# Reading a helical surface: a nanobody against an ATP-binding protein

The landmark of this site is a tyrosine on a helical face of the target, with four residues of the starting binder gathered around it. Greasy side chains and acids surround it, so a binder has to satisfy both. The target is an ATP-binding protein from Victivallis, and the binder is a nanobody. Every structure and every outcome below came from a prediction model, not from an experiment.

Target sequence: MYKEFLFHLPNDIGKLMQLAAEIRQLKEYEDLSPKTQYVLDLALEEMATNIIKYGYDEPGTRTIEISVGFNQKDLRLVLSDDGHEFNPLEAQAPAEAGIEERDIGGMGIYLTRNLVRSMEYERKENRNVLSICIDKE

Starting binder sequence: QVQLQESGGGLVQAGGSLRLSCAASGSDSSRNIMGWYRQAPGKEREFVAAIDALGVTEYADSVKGRFTISRDNAKNTVYLQMNSLKPEDTAVYYCAVRLILDPGDDYWGQGTQVTVSS

Folding the sequences together gives this model.
Amino acid sequence: MYKEFLFHLPNDIGKLMQLAAEIRQLKEYEDLSPKTQYVLDLALEEMATNIIKYGYDEPGTRTIEISVGFNQKDLRLVLSDDGHEFNPLEAQAPAEAGIEERDIGGMGIYLTRNLVRSMEYERKENRNVLSICIDKE
Amino acid sequence: QVQLQESGGGLVQAGGSLRLSCAASGSDSSRNIMGWYRQAPGKEREFVAAIDALGVTEYADSVKGRFTISRDNAKNTVYLQMNSLKPEDTAVYYCAVRLILDPGDDYWGQGTQVTVSS
């Protein structure tokens, strides 16, 4: 029931911004309310940057698969990576991440969880798969 | 270009209150996360509180129940109400703004001194 768009993201922050620009040009994105656009953008940034920062030993060598699906009532964001096994839903924002002081505290995971309808994680076939459902408004 | 203007710091007795303000011009208040950090002499800068464009908040454990972050999107301003202040809250407090899916670094204010006398 979803109209799906598949993207391949190198594990590189700069490429994330290019992918975000591509998503923002979709008619399905443009038809979202500003609130729903914000929630999608936040979820995409937080979850993709976590994979890029923590999923691999070296940047820029692997490809993250990102699927964005739209229907009339909601949208689905799925991120799949072949990095180290890491469940962001069980991780707490690191209290010992003092060296990450330039970041607004890793707060994005907490904010995202409060704003999306659901987040589900599984590790299968040597891939992390994070599925996020967001209600349309 | 985001510009941050902080105010409200000062000297206060333990148990007292202060309210910090930070006006952010040039950022889209519908799509930013605003927050406060602090740095005591000889210590690492630490997270205090953040609030997103939709009003969802997060606090450091050391300030929960005593500090309240809020925002006025029409004024593009974030506030930190600090109650029941302790000497260990003494620090330079920095306002910070993060723009969602923006390639730039976070924006930081110059900081305002808060001193809590025992």

Residues are counted sequentially along each chain as shown, not by an antibody numbering scheme. The tyrosine is target Y38. In the starting model, binder D52, A53 and L54 (CDR2) and I100 (CDR3) touched it. Nearby, binder L101 lay among target M17, A20, R24, D41 and E45, while binder R31 and R98 formed salt bridges with target acids. Each step below tested mutations on the best design so far, the incumbent.

## 1. I100T and D102N

These two CDR3 mutations were computed to be strongly unfavorable together, and the incumbent stayed. I100 had rested against target Y38, D41 and L42, while D102 only grazed M17. The model gave no reliable placement for the mutant, so its new contacts cannot be read. One plausible factor is that threonine is more polar than isoleucine and suits a greasy contact less well.

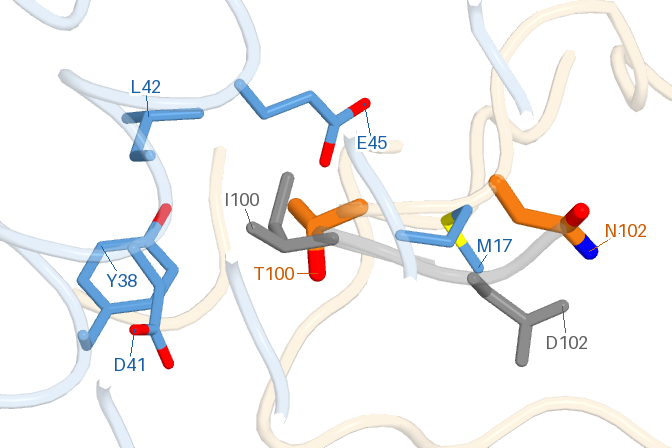
Close-up of I100T and D102N, with the old side chains gray, the new ones orange, and target residues M17, Y38, D41, L42 and E45 blue. Each close-up shows one of several predicted models, with close polar atoms joined by dashes; some don't hold up in repeat predictions, and the text doesn't count them.

## 2. D52L and L101F

The pair, one mutation in CDR2 and one in CDR3, was strongly disfavored by the calculation, and the incumbent was kept. D52 had hydrogen-bonded to target Y38, and L101 had filled the space around M17, A20, R24, D41 and E45. Again no dependable pose emerged. Leucine cannot make the side-chain hydrogen bond that D52 made, which may have contributed, but the two effects were not separated.

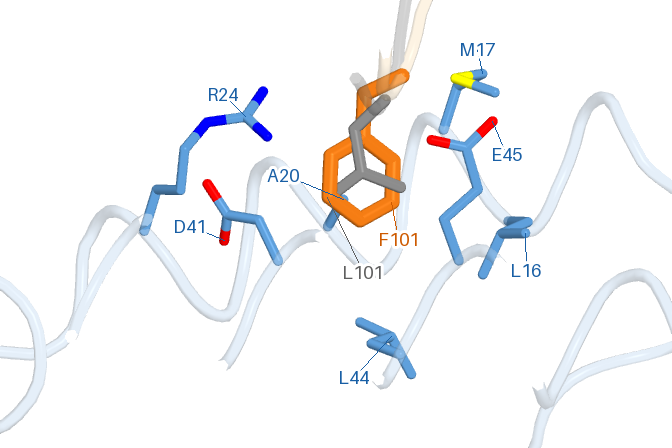
Close-up of L101F beside target residues L16, M17, A20, R24, D41, L44 and E45.

## 3. R31F and R98E

Replacing both arginines was far inferior by the score, so neither mutation was carried forward. R31 in CDR1 had paired with target D41, though it also sat near the like-charged R24. R98 in CDR3 had paired with target E45 and E46. The mutant's position was too uncertain to interpret. A likely contributor is charge: R98E would set an acid against two acids.

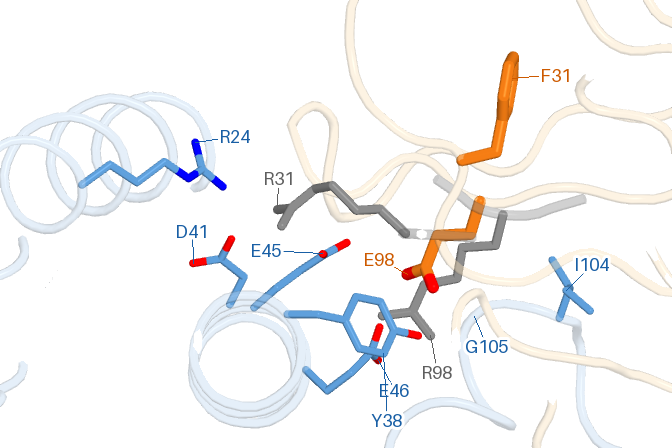
Close-up of R31F and R98E, with target residues R24, Y38, D41, E45, E46, I104 and G105.

## 4. E58I

This single CDR2 mutation was computed to be favorable and became the new incumbent. E58 had lain against target M107 and Y110; I58 kept both and added L111. Binder R31 also gained a packing contact with D41. The probable reason is that an uncharged, greasy side chain suits this largely hydrophobic patch better than an acid does.

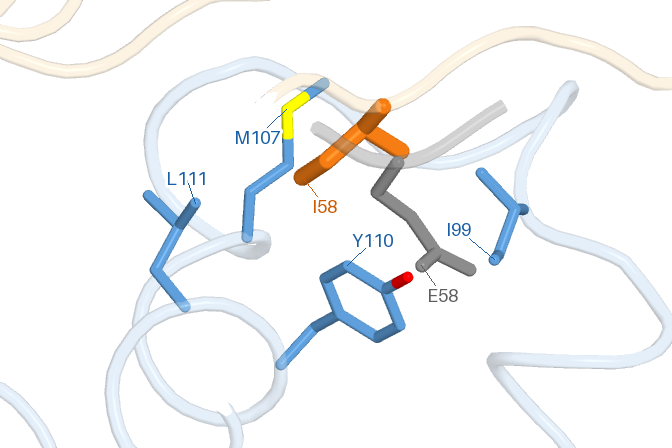
Close-up of E58I, with target residues I99, M107, Y110 and L111.

## 5. A53P

The calculation rated this CDR2 mutation about level with the incumbent, which therefore stayed. Both alanine and proline rested on target Y38. Elsewhere, R31 gained hydrogen bonds to Y29 and Q37 but lost its packing on D41, and L101 reached L16. The unchanged contact at position 53 fits a neutral result, although the gains elsewhere brought no clear benefit.

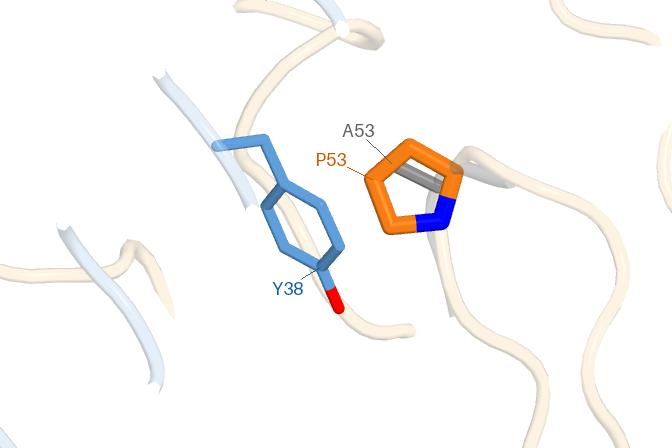
Close-up of A53P beside target residue Y38.

## 6. L99G and L101V

Together these CDR3 mutations were disfavored by the calculation, leaving the incumbent in place. Position 99 made only marginal contact with target E45 before and after. At 101, valine kept A20, D41 and the backbone hydrogen bond to E45, but lost the packing on M17 and E45. Its smaller side chain probably filled the space less well, and a new contact between binder Y37 and target R102 did not compensate.

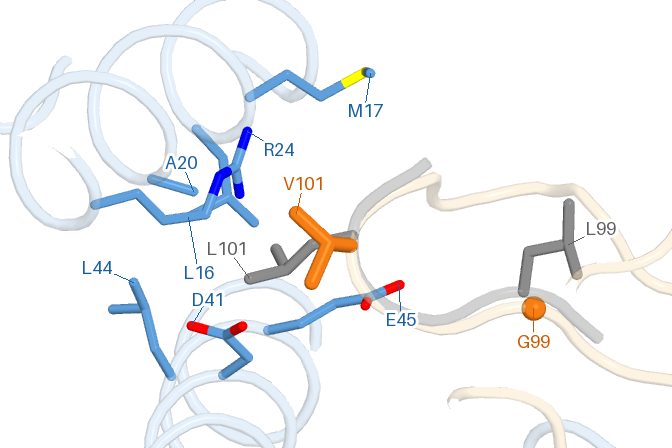
Close-up of L99G and L101V, with target residues L16, M17, A20, R24, D41, L44 and E45.

## 7. L101I

Tested alone, this mutation was inferior by the score and was not adopted. I101 still touched target A20, D41 and E45, and its backbone still hydrogen-bonded to E45, but contact with M17 disappeared. Isoleucine is as greasy as leucine and similar in size, so shape may matter here: its branch lies closer to the backbone.

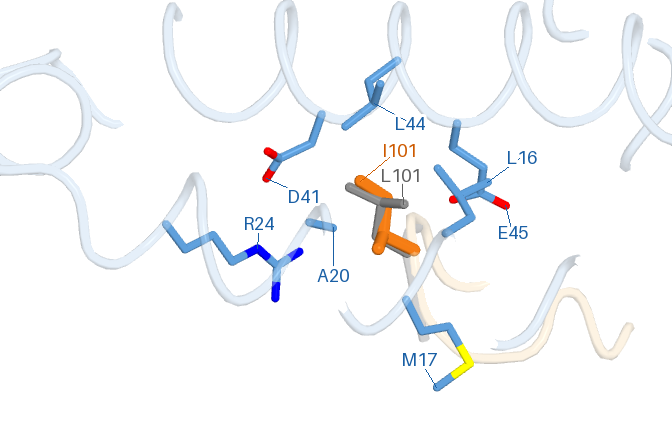
Close-up of L101I among target residues L16, M17, A20, R24, D41, L44 and E45.

## 8. I58V and L101Y

This combination was computed to be unfavorable, and the incumbent remained. The whole binder shifted. V58 lost target M107 but met N114, while Y101 touched I13, L16, M17 and E45 and hydrogen-bonded to E45. Several framework and CDR1 residues found new neighbors, yet R31 lost its salt bridge with D41. That lost charge pairing may have outweighed the gains; the shift prevents a verdict on either mutation alone.

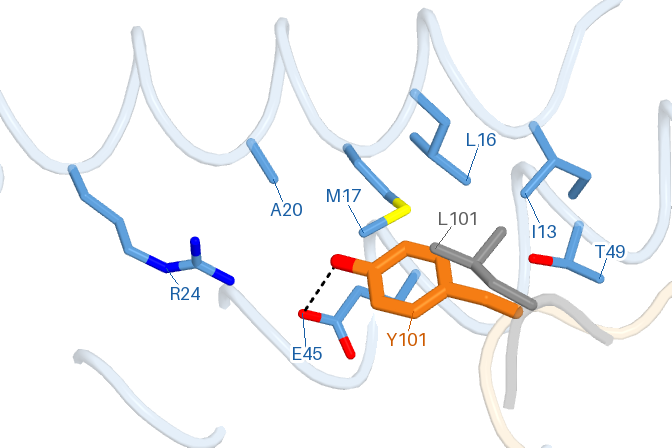
Close-up of L101Y, with the old binder laid onto the new pose and target residues I13, L16, M17, A20, R24, E45 and T49 shown.

## 9. L101F and D106R

These two CDR3 mutations were favored by the calculation and became the new incumbent. F101 kept the contacts of L101, including the backbone hydrogen bond to target E45, and added L16 and L44. R106 formed a salt bridge with D103, where D106 had made only slight contact with I104 and G105. Broader aromatic contact and opposite charges offer a reasonable explanation, but the credit cannot be divided. L101F had also been present in step 2, so its setting matters.

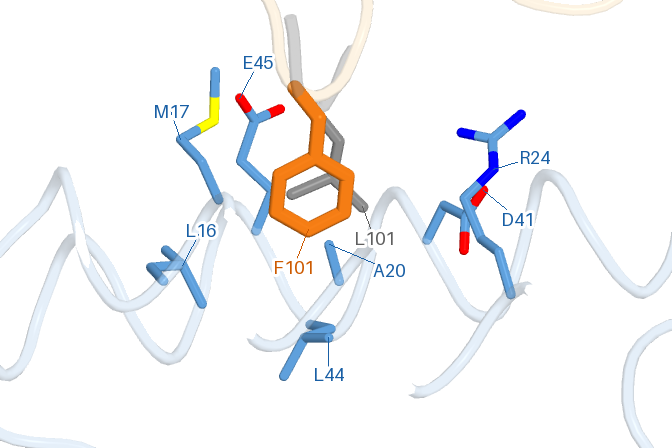
Close-up of L101F, with target residues L16, M17, A20, R24, D41, L44 and E45.

## 10. D52T, R98I and F101L

The trio was inferior by the score, and the incumbent survived. T52 still touched target Y38 and L111 and added L115, but the hydrogen bond from D52 was gone. I98 lost both salt bridges, to E45 and E46, and L101 gave up M17 and L44. New backbone hydrogen bonds from binder N32 and A53 to Y38 did not rescue the design. An uncharged isoleucine cannot pair with acids, a likely part of the loss.

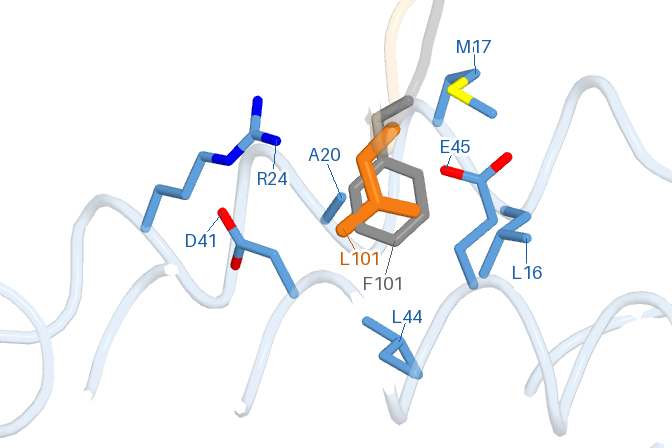
Close-up of F101L beside target residues L16, M17, A20, R24, D41, L44 and E45.

## 11. G55E, I100V and D102G

This set was computed to be favorable, and all three mutations entered the new incumbent. V100 kept target Y38, D41 and L42 but lost E45. Position 55 had no steady target contact before or after, and position 102 merely brushed M17 in both forms. These contacts do not explain the improvement, nor do they show which mutation produced it.

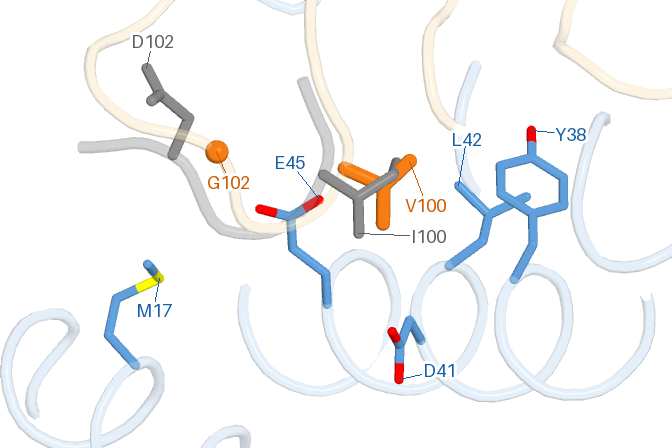
Close-up of I100V and D102G, with target residues M17, Y38, D41, L42 and E45.

## 12. D52M, L54W and R98H

Here the calculation strongly disfavored the combination, and the incumbent was retained. M52 lost its hydrogen bond and packing at target Y38, touching L111 and L115 instead. W54 gained P34 but lost L115. H98 replaced two salt bridges with a hydrogen bond to E45 and a contact with I104. Weaker polar and charge pairing is a plausible cause, though three changes were mixed.

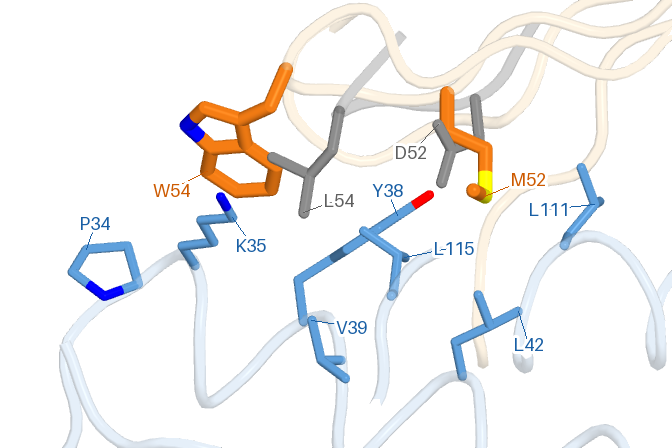
Close-up of D52M and L54W, with target residues P34, K35, Y38, V39, L42, L111 and L115.

## 13. V56G and F101Y

Both mutations together were far inferior by the score, so the incumbent did not change. V56 in CDR2 had covered target L111, N114 and L115; G56 retained only a faint touch on L111. Y101 kept the backbone hydrogen bond to E45 but none of the side-chain packing. D52 also lost its hydrogen bond to Y38. Glycine has no side chain to fill the gap, which probably contributed.

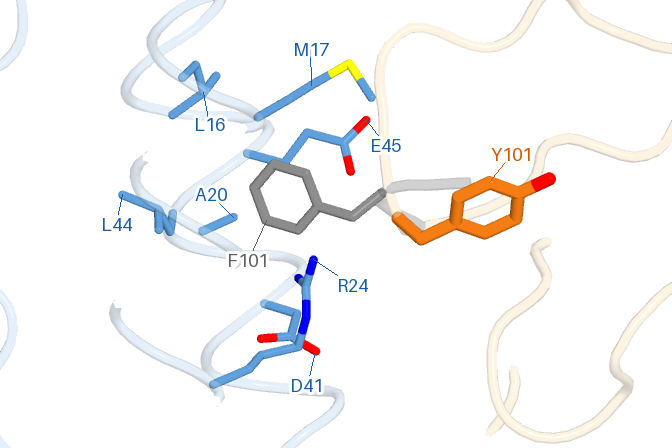
Close-up of F101Y among target residues L16, M17, A20, R24, D41, L44 and E45.

## 14. R98Y, F101H and G102W

This CDR3 trio was computed to be strongly unfavorable and was dropped. Y98 touched target I104 but lost the salt bridges with E45 and E46. H101 had only slight contact with M17, R24 and E45, without the former backbone hydrogen bond. W102 found no steady partner, and V100 lost D41. Losing the arginine's positive charge beside two acids was probably costly, but not separably so.

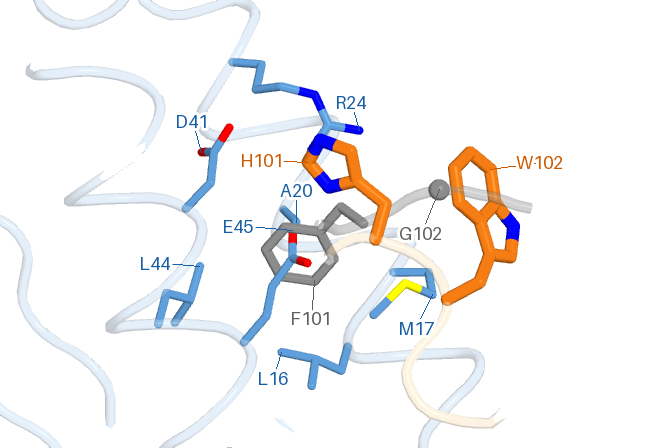
Close-up of F101H and G102W, with target residues L16, M17, A20, R24, D41, L44 and E45.

## 15. V56W

On its own, this CDR2 mutation was disfavored by the calculation, and valine stayed. W56 still lay against target L111 and N114 but no longer reached L115. Tryptophan is much larger than valine, and its bulk may have fitted this spot poorly.

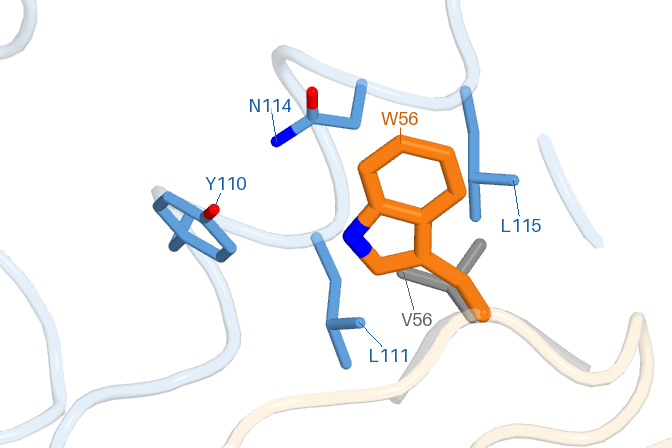
Close-up of V56W, with target residues Y110, L111, N114 and L115.

## 16. L99F

This CDR3 mutation was neutral by the score, and the incumbent was kept. Leucine and phenylalanine alike made only marginal contact with target E45. With so little contact at position 99, the added aromatic bulk probably had little to act on.

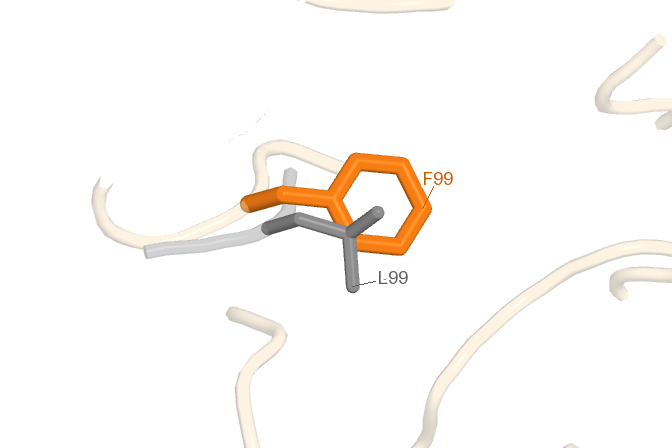
Close-up of L99F, where no target residue is close enough to be drawn.

## 17. R31K, R98K and V100F

The calculation strongly disfavored these three mutations together, and the incumbent held. K31 exchanged the salt bridge with target D41 for a hydrogen bond to Q37 and packing on Y38. K98 kept its salt bridge with E45 but lost the one with E46. F100 gained E45 and lost D41, while F101 lost M17. Lysine preserves the positive charge, so charge alone was apparently not enough, although the larger F100 may also have contributed.

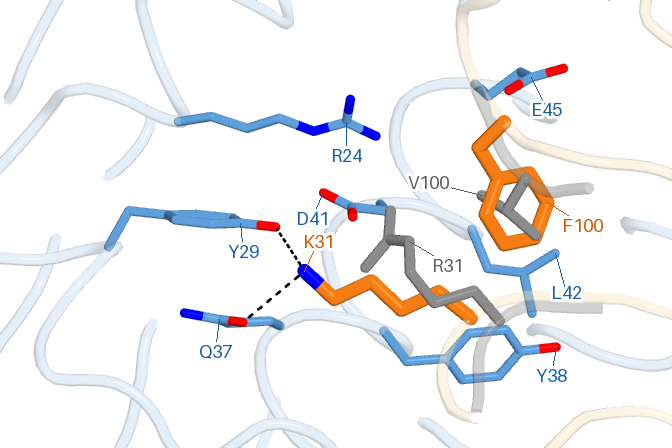
Close-up of R31K and V100F, with target residues R24, Y29, Q37, Y38, D41, L42 and E45.

## The best design and what this target wants

The best design overall was the incumbent from step 11, strongly favored over the start by the calculation. It carries E58I, L101F, D106R, G55E, I100V and D102G.

Final binder sequence: QVQLQESGGGLVQAGGSLRLSCAASGSDSSRNIMGWYRQAPGKEREFVAAIDALEVTIYADSVKGRFTISRDNAKNTVYLQMNSLKPEDTAVYYCAVRLVFGPGDRYWGQGTQVTVSS

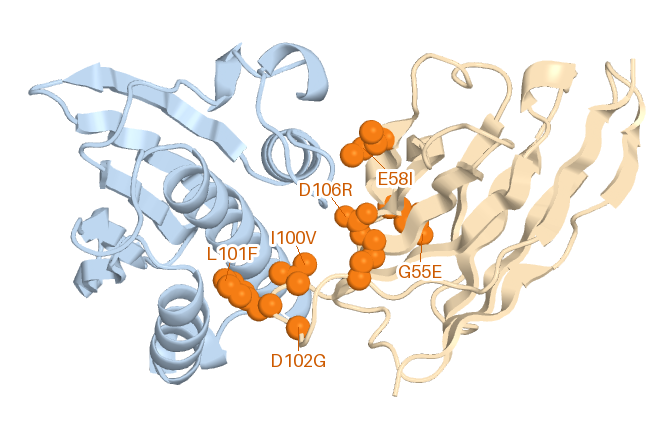
The whole final complex, with the target pale blue, the binder pale orange, and the side chains that differ from the start shown as orange spheres.

The predictions favor a greasy CDR2 edge. Isoleucine at 58 is the clearest lesson, since it was tested alone against target M107, Y110 and L111. At 56, valine was preferred to tryptophan; glycine also fared badly, but in company. Aspartate at 52 is worth keeping for its hydrogen bond to target Y38: every replacement belonged to a losing combination.

In CDR3, position 101 wants a large hydrophobic side chain among target L16, M17, A20, D41, L44 and E45. Phenylalanine appeared in the best design, though its gain arrived with D106R. Isoleucine lost when tested alone; valine, tyrosine and histidine lost in combinations. At 100, valine or isoleucine is the safer choice; threonine and phenylalanine both appeared in failures.

Charge should complement the target. Arginine at 98 faces E45 and E46, arginine at 31 faces D41, and arginine at 106 faces D103. Substitutes at 31 and 98, even lysine, never came out ahead, but they were always tested with other changes. Positions 53 and 99 seem more forgiving, as A53P and L99F were neutral. The benefit of the step 11 mutations remains unexplained and is best treated as a result of the set, not as a rule for any one position.